The target is a DUF86 domain-containing protein from Cetobacterium.

Target sequence: MKHRDDLVYVEHMIDSIESVYKFIGDKTFKEFKDDDLVVSGVIRKLEILGEASSKVSDNIKLRCPNIEWRILKDFRNYLIHQYFGVDVATVWEAIQTDMPILKEKLLELREVLIQEKENKL

Starting minibinder sequence: SEEERIAVLAELRARYERLRERIRGNPRAEPILGHAGFLLYMRPPEQVTPARLERAREALEEAEAQ

Predicted structure:
């Protein structure tokens, strides 16, 4: 792996979270739960979030222990191997409470990476 | 009480960590454990509801059964 650009993967994580919010819009939980297309799209974006997180370098992960990198990987594994369907209530709760916190941390990390990239020029 | 919920959370997190090490590489158990891990870790302890704890306990038990 010659060139890993952690900024790209962090931006993919942020974009995935933003796409989830766009898909949900102003839906209630009942509307979300009953909309198979939206639920499926949201789950796919959360899988992408976890996949991108796994590609972030160990150097960055060690510098940002406040992001639960291991848990994001484990949760992606849950989402892609589920045989009986994903717990939709867990997905909804993640979007409403956990993802805003994660997104804020990712935005801070993105700013750090932008500054480091500019300094290398 | 909040103190009791936080104590239960700490116990479930410890149980999660022991189980995670025991089942490393088991393709049937690892995905189920990821659900429990998310429920236990992605929210600050003071914001983990009793319902979330019960779901996490159930997910741990399911993973242990593998």
């Amino acid at each position: 792996m010659k060139h890993r650009d952690d900024l790209v993967y962090v931006e993919h994580m942020i974009d995935s979270i933003e796409s989830v919010y766009k898909f949900i819009g102003d839906k209630t939980f009942k509307e979300f739960k009953d909309d198979d297309l939206v639920v499926s799209g949201v789950i796919r974006k959360l899988e992408i979030l976890g996949e991108a997180s796994s590609k972030v370098s160990d150097n960055i992960k060690l510098r940002c222990p406040n992001i639960e990198w291991r848990i994001l990987k484990d949760f992606r594994n849950y989402l892609i191997h589920q045989y009986f369907g994903v717990d939709v209530a867990t997905v909804w709760e993640a979007i409403q409470t956990d993802m805003p916190i994660l997104k804020e941390k990712l935005l801070e990390l993105r700013e750090v990476l932008i500054q480091e990239k500019e300094n290398k020029l | 009480s909040e103190e009791e919920r936080i104590a239960v959370l700490a116990e479930l997190r410890a149980r999660y960590e022991r189980l995670r090490e025991r089942i490393r590489g088991n393709p049937r158990a690892e995905p189920i454990l990821g659900h429990a891990g998310f429920l236990l870790y992605m929210r600050p302890p003071e914001q983990v509801t009793p319902a979330r704890l019960e779901r996490a306990r159930e997910a741990l038990e399911e993973a242990e059964a593998q």

All structures and binding effects described here are computed predictions, not measurements.

## Round 1: Positions 31 and 35

What happens with glutamate in place of the binder's Pro31 and leucine in place of its His35? Both sit in helix 2. Pro31 rests against the target's His81, while His35 touches the target's Tyr78, Asp87 and Thr90, hydrogen-bonding to the last.

Result: The design ranks better and becomes the baseline. Glu31 adds a hydrogen bond to His81. Leu35 keeps only the Tyr78 contact, and the binder's Arg55 loses its salt bridge to Asp87. Removing proline may steady the helix, and leucine may suit the aromatic ring, but their contributions cannot be separated.

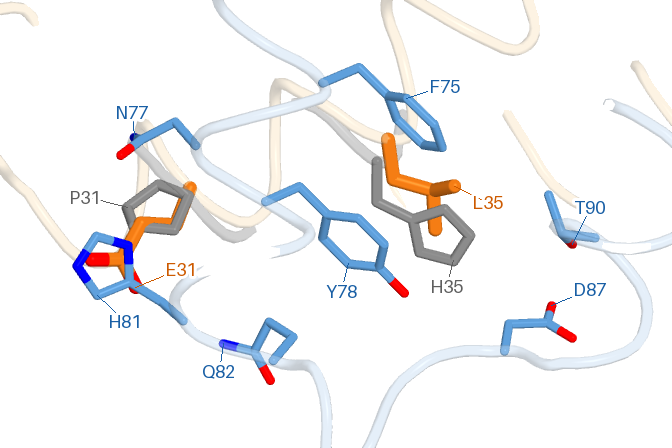
Leucine for His35 and glutamate for Pro31 near the target's Tyr78, His81 and Thr90, with old side chains gray, new ones orange and target residues blue. Throughout, dashed lines are the polar contacts of just the one model drawn; the text follows the consensus of the predictions, so the two can differ.

## Round 2: Positions 20 and 30

How does the binder fare with histidine in place of Arg20 and threonine in place of Glu30? Arg20, in helix 1, forms a salt bridge with the target's Asp74 but also lies against its positively charged Arg70. Glu30, in helix 2, grazes the target's Asn77.

Result: Predicted binding is essentially unchanged, so the baseline stays. His20 hydrogen-bonds to Asp74, and Thr30 makes no lasting contact. Relief from charge repulsion may offset the lost salt bridge.

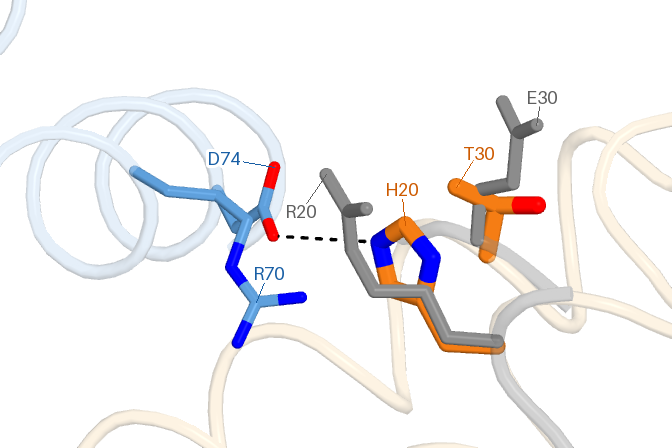
Histidine for Arg20 and threonine for Glu30, with the target's Arg70 and Asp74.

## Round 3: Position 42

What does phenylalanine in place of Met42 do? This binder residue, in the loop after helix 2, nestles among the target's Glu68, Ile71, Leu72 and Asp98.

Result: The design ranks far worse and is dropped. Its position on the target is too uncertain to assign contacts. A rigid ring may not fit a space that accommodates flexible methionine.

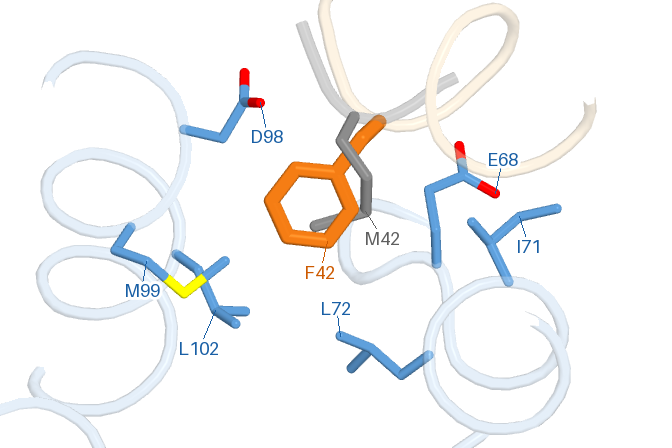
Phenylalanine for Met42, with the target's Glu68, Ile71, Leu72 and Asp98.

## Round 4: Position 42 again

And what about leucine in place of the binder's Met42, at the same site by the target's Ile71 and Leu72?

Result: The predicted effect is strongly negative, again without a reliable placement, and Met42 stays. Both replacements are hydrophobic, so that property alone seems insufficient. The site probably favors methionine's slender, unbranched shape.

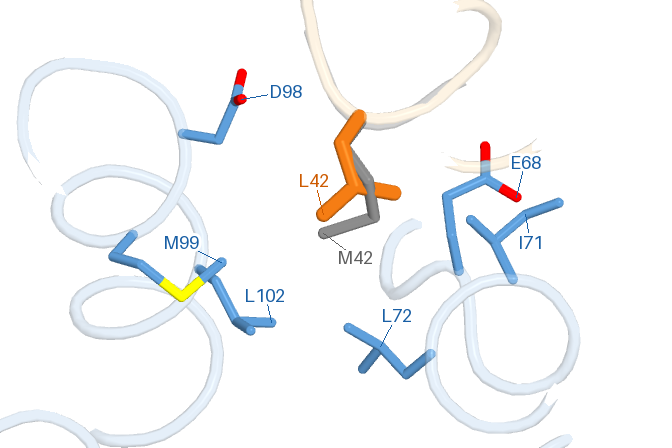
Leucine for Met42, with the target's Glu68, Ile71, Leu72 and Asp98.

## Round 5: Positions 43 and 52

What follows from lysine in place of Arg43 and aspartate in place of Arg52? These binder arginines, in the loop and helix 3 respectively, both form salt bridges with the target's Glu93 and Asp98. Arg43 also hydrogen-bonds to the target's Thr97.

Result: The pair is predicted to destabilize the complex greatly and is discarded. No dependable binding arrangement emerges. Aspartate would bring negative charge to an acidic patch, and lysine offers fewer hydrogen-bonding options than arginine, so either could contribute.

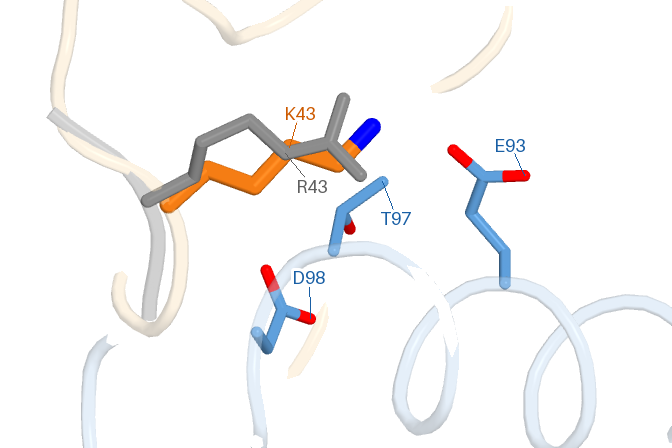
Lysine for Arg43, with the target's Glu93, Thr97 and Asp98.

## Round 6: Positions 31 and 38

How does helix 2 respond to glutamine in place of Glu31 and isoleucine in place of Phe38? Glu31 hydrogen-bonds to the target's His81. Phe38 fills a largely hydrophobic site formed by the target's Ile71, Phe75, Ala94, Asp98 and Met99.

Result: Predicted binding is weaker, and the baseline stands. Gln31 bonds to the His81 backbone and touches the target's Tyr78 and Phe84. Ile38 reaches only Ile71 and Phe75, while the binder's Met42 loses touch with the target's Leu72. An underfilled site is a plausible cause, though glutamine may share the blame.

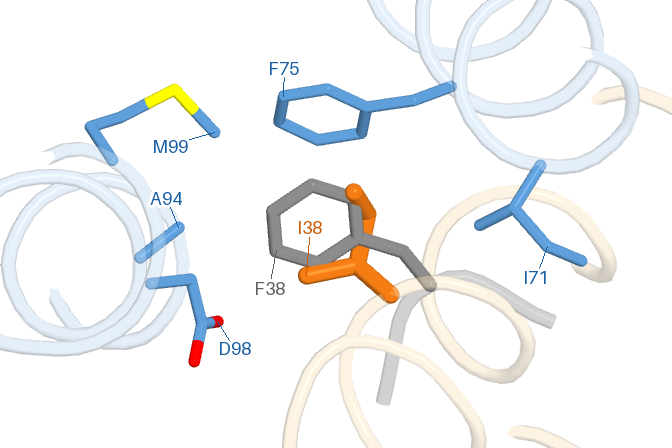
Isoleucine for Phe38, with the target's Ile71, Phe75, Ala94, Asp98 and Met99.

## Round 7: Positions 31 and 52

What comes of lysine in place of the binder's Glu31 and serine in place of its Arg52? The former hydrogen-bonds to the target's His81, and the latter pairs with the target's Glu93 and Asp98.

Result: This variant is predicted to bind worse and is set aside. Lys31 touches the target's Asn77 and His81 without the hydrogen bond, and Ser52 has no stable contact. The binder's Arg55 switches from Glu93 to the target's Asp87. Leaving the acidic patch with fewer partners probably hurts, as may the lost bond at 31.

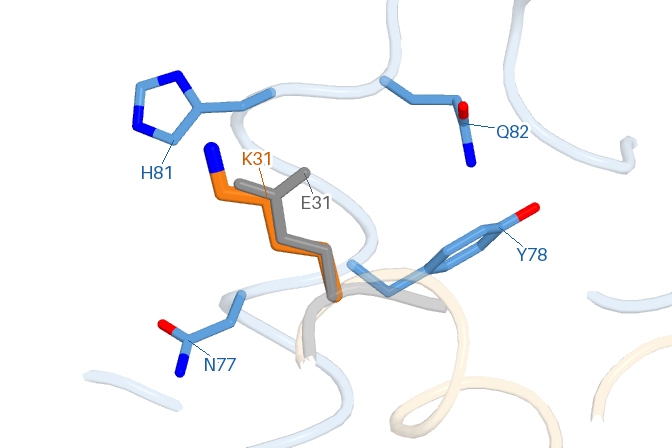
Lysine for Glu31, with the target's Asn77, Tyr78, His81 and Gln82.

## Round 8: Position 38

What is the effect of asparagine in place of the binder's Phe38, whose ring lies among the target's Ile71, Phe75, Ala94, Asp98 and Met99?

Result: Predicted binding is much weaker, so Phe38 stays. The model cannot place this binder with confidence. This substitution isolates position 38 and suggests that it is an anchor: a small polar amide can neither fill the site nor match its hydrophobic walls.

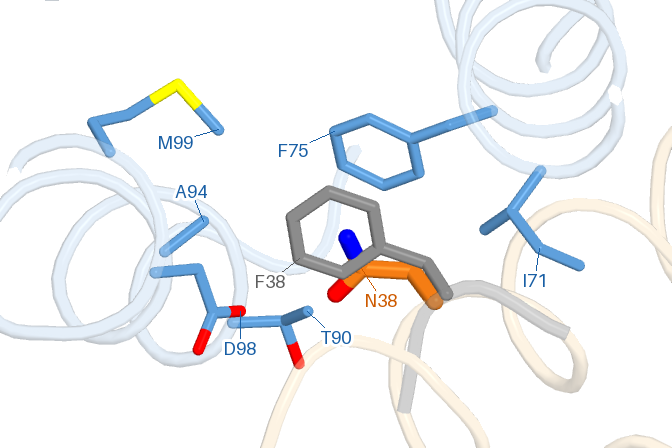
Asparagine for Phe38, with the target's Ile71, Phe75, Ala94 and Met99.

## Round 9: Position 34

What does alanine in place of Gly34 change? This glycine, in the binder's helix 2, only brushes the target's Asp74, Phe75 and Tyr78.

Result: The substitution is predicted to stabilize the complex and enters the baseline. Ala34 sits against Asp74, and the binder's Tyr16 gains a hydrogen bond to the target's Arg70. The methyl group probably fills a small gap, and alanine also favors a helix more than glycine does.

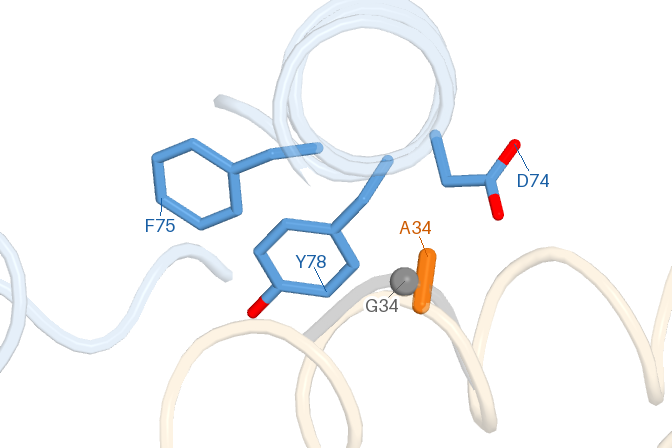
Alanine for Gly34, with the target's Asp74, Phe75 and Tyr78.

## Round 10: Positions 47 and 59

How does the design rank with methionine in place of Gln47 and leucine in place of Ala59? The binder's loop residue Gln47 skims the target's Ile101, while Ala59, in helix 3, has no regular target contact.

Result: It ranks better, and both substitutions carry forward. Met47 settles against Ile101, and Leu59 stays off the target. The binder's Arg20 and Arg55 regain salt bridges to the target's Asp74 and Asp87 respectively, though Tyr16 loses its new bond. The hydrophobic pairing at 47 is the likeliest explanation, but Leu59 could help indirectly.

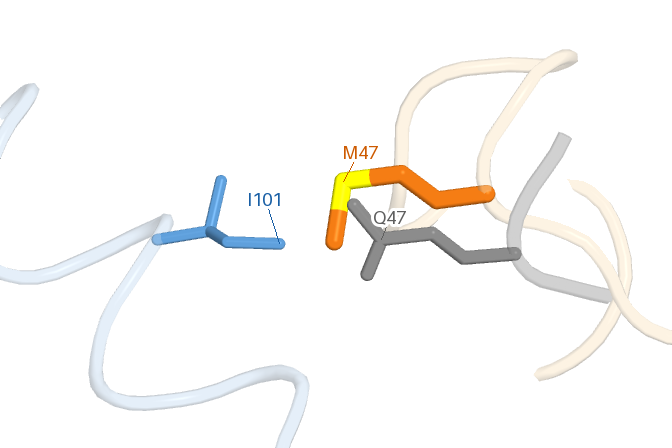
Methionine for Gln47, with the target's Ile101.

## Round 11: Position 8

Does arginine in place of Val8 matter? This residue in the binder's helix 1 has no persistent contact with the target.

Result: The predicted effect is about neutral, and Val8 is retained. Arg8 also stays clear of the target, which probably explains the tolerance.

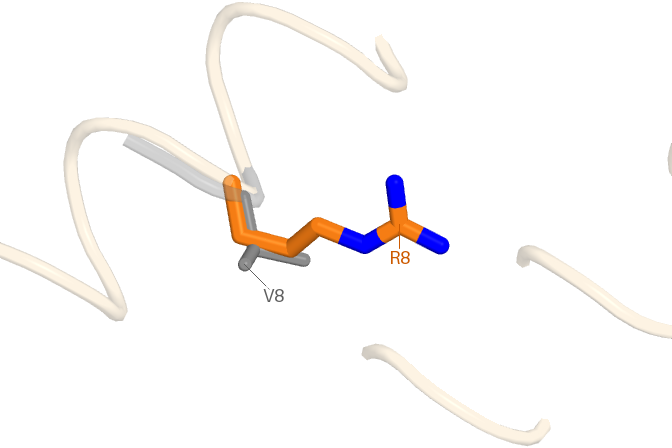
Arginine for Val8, with no target residue close enough to draw.

## Round 12: Position 66

What about leucine in place of Gln66, the binder's last residue, which makes no sustained target contact?

Result: The ranking hardly moves, and the baseline is kept. Leu66 finds no partner either. The binder's Glu31 and Pro44 pick up contacts with the target's Gln82 and Ile101 respectively, without evident benefit.

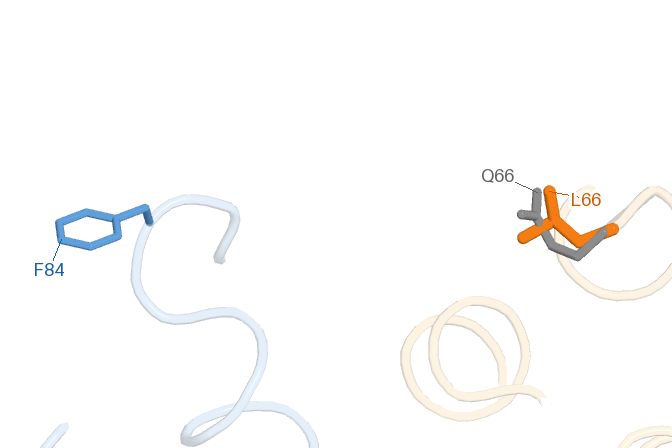
Leucine for Gln66, with the target's Phe84.

## Round 13: Positions 34 and 41

What happens with lysine in place of Ala34 and asparagine in place of Tyr41, both in the binder's helix 2? Ala34 touches the target's Asp74, and Tyr41 lies against the target's Glu68 and Ile71.

Result: The design is predicted to bind far worse and is not kept. Lys34 touches Asp74 and the target's Asn77 but forms no salt bridge, and Asn41 keeps only Ile71. The binder's Arg20 loses its bridge to Asp74, and its Met42 loses the target's Asp98. Crowding at 34, loss of aromatic cover at 41, or both may be responsible.

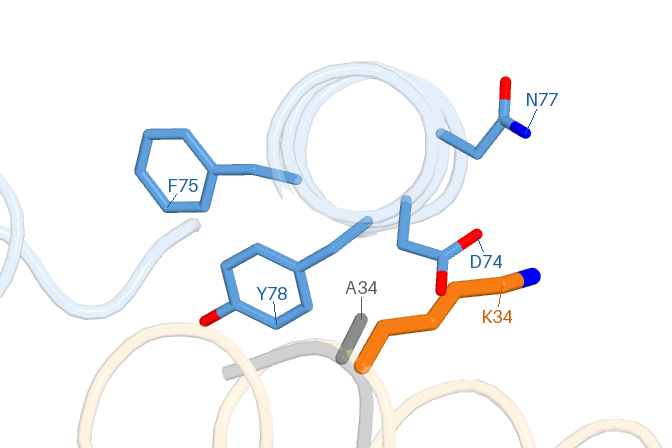
Lysine for Ala34, with the target's Asp74, Phe75, Asn77 and Tyr78.

## Round 14: Positions 6 and 39

What do glutamate in place of Ile6 and isoleucine in place of Leu39 bring? Ile6, in the binder's helix 1, does not engage the target. Leu39, in helix 2, has only a glancing contact with the target's Thr90.

Result: Predicted binding is stronger, making this the new baseline. Glu6 remains off the interface, and Ile39 still just grazes Thr90. The binder's Arg43 trades its hydrogen bond to the target's Thr97 for simple packing. These contacts do not explain the gain.

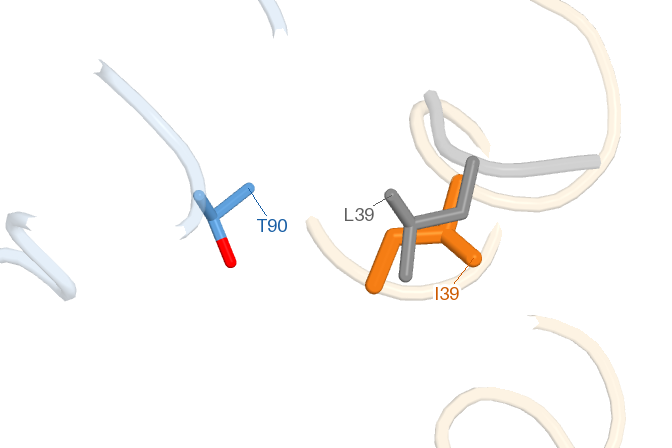
Isoleucine for Leu39, with the target's Thr90.

## Round 15: Positions 31 and 34

How do glutamine in place of the binder's Glu31 and leucine in place of its Ala34 perform? Glu31 now touches the target's His81 and hydrogen-bonds to its Gln82, while Ala34 meets its Asp74.

Result: The pair ranks far worse, leaving the baseline intact. Gln31 bonds to the backbone of the target's His81 and Gly85, and Leu34 spreads across the target's Asp74, Asn77 and Tyr78. Despite these additions, the binder's Arg20 and Arg43 lose packing contacts. Bulk at 34 may displace the helix, though Gln31 also featured in an earlier setback.

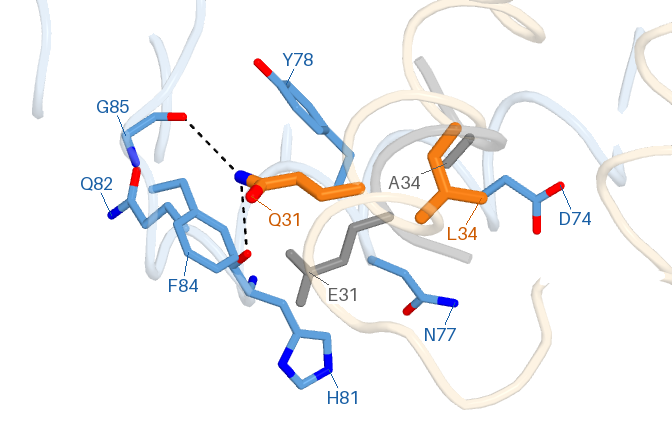
Glutamine for Glu31 and leucine for Ala34, with the target's Asp74, Asn77, Tyr78, His81 and Gly85.

## Round 16: Positions 35 and 55

What results from lysine in place of the binder's Leu35 and glutamate in place of its Arg55? Leu35 contacts the target's Tyr78 and Thr90. Arg55, in helix 3, forms a salt bridge with the target's Asp87.

Result: The predicted effect is strongly negative, and neither substitution is adopted. Lys35 takes over the bridge to Asp87, but Glu55 puts a like charge beside that residue, and the binder's Arg52 loses its bridge to the target's Glu93. Repulsion, or the cost of partly burying lysine, probably outweighs the new pairing.

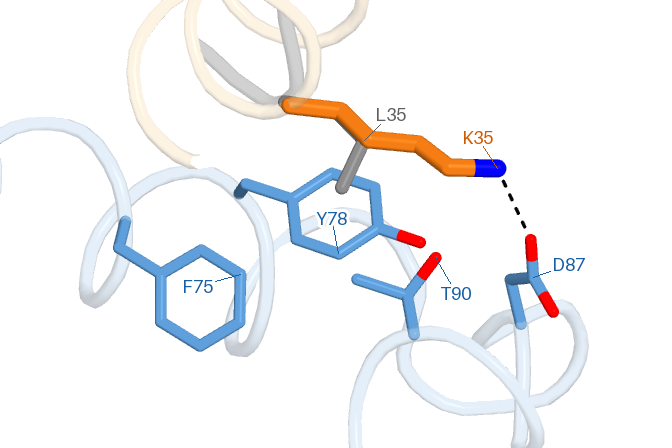
Lysine for Leu35, with the target's Phe75, Tyr78, Asp87 and Thr90.

## What the target favors

The best design comes from round 14. It ranks far better than the start and has a confidently predicted interface. It carries Glu6, Glu31, Ala34, Leu35, Ile39, Met47 and Leu59.

Final sequence: SEEEREAVLAELRARYERLRERIRGNPRAEEILALAGFILYMRPPEMVTPARLERARELLEEAEAQ

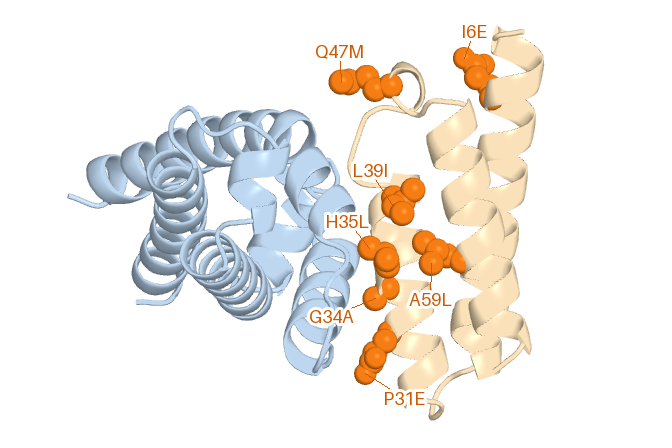
The final complex, with the target pale blue, the binder pale orange and side chains that differ from the start as orange spheres.

The predictions favor a closely fitted hydrophobic center. The clearest evidence supports the binder's Phe38, against the target's Ile71, Phe75 and Met99, and its flexible Met42, against the target's Ile71 and Leu72. Alanine suits the binder's position 34, beside the target's Asp74.

Paired substitutions give less certain support to the binder's Glu31 near the target's His81 and Gln82, Leu35 against Tyr78, Tyr41 over Ile71, and Met47 against Ile101. They also favor arginines at binder positions 43, 52 and 55, facing the target's acidic Asp87, Glu93 and Asp98. The binder's Glu17 and Arg20 complete the modelled interface by pairing with the target's Arg70 and Asp74, although histidine appears tolerable at 20.

On the binder, the predictions argue against a small polar residue at 38 and a ring or branch at 42 and, more tentatively, against bulk at 34 and negative charge at 52 or 55.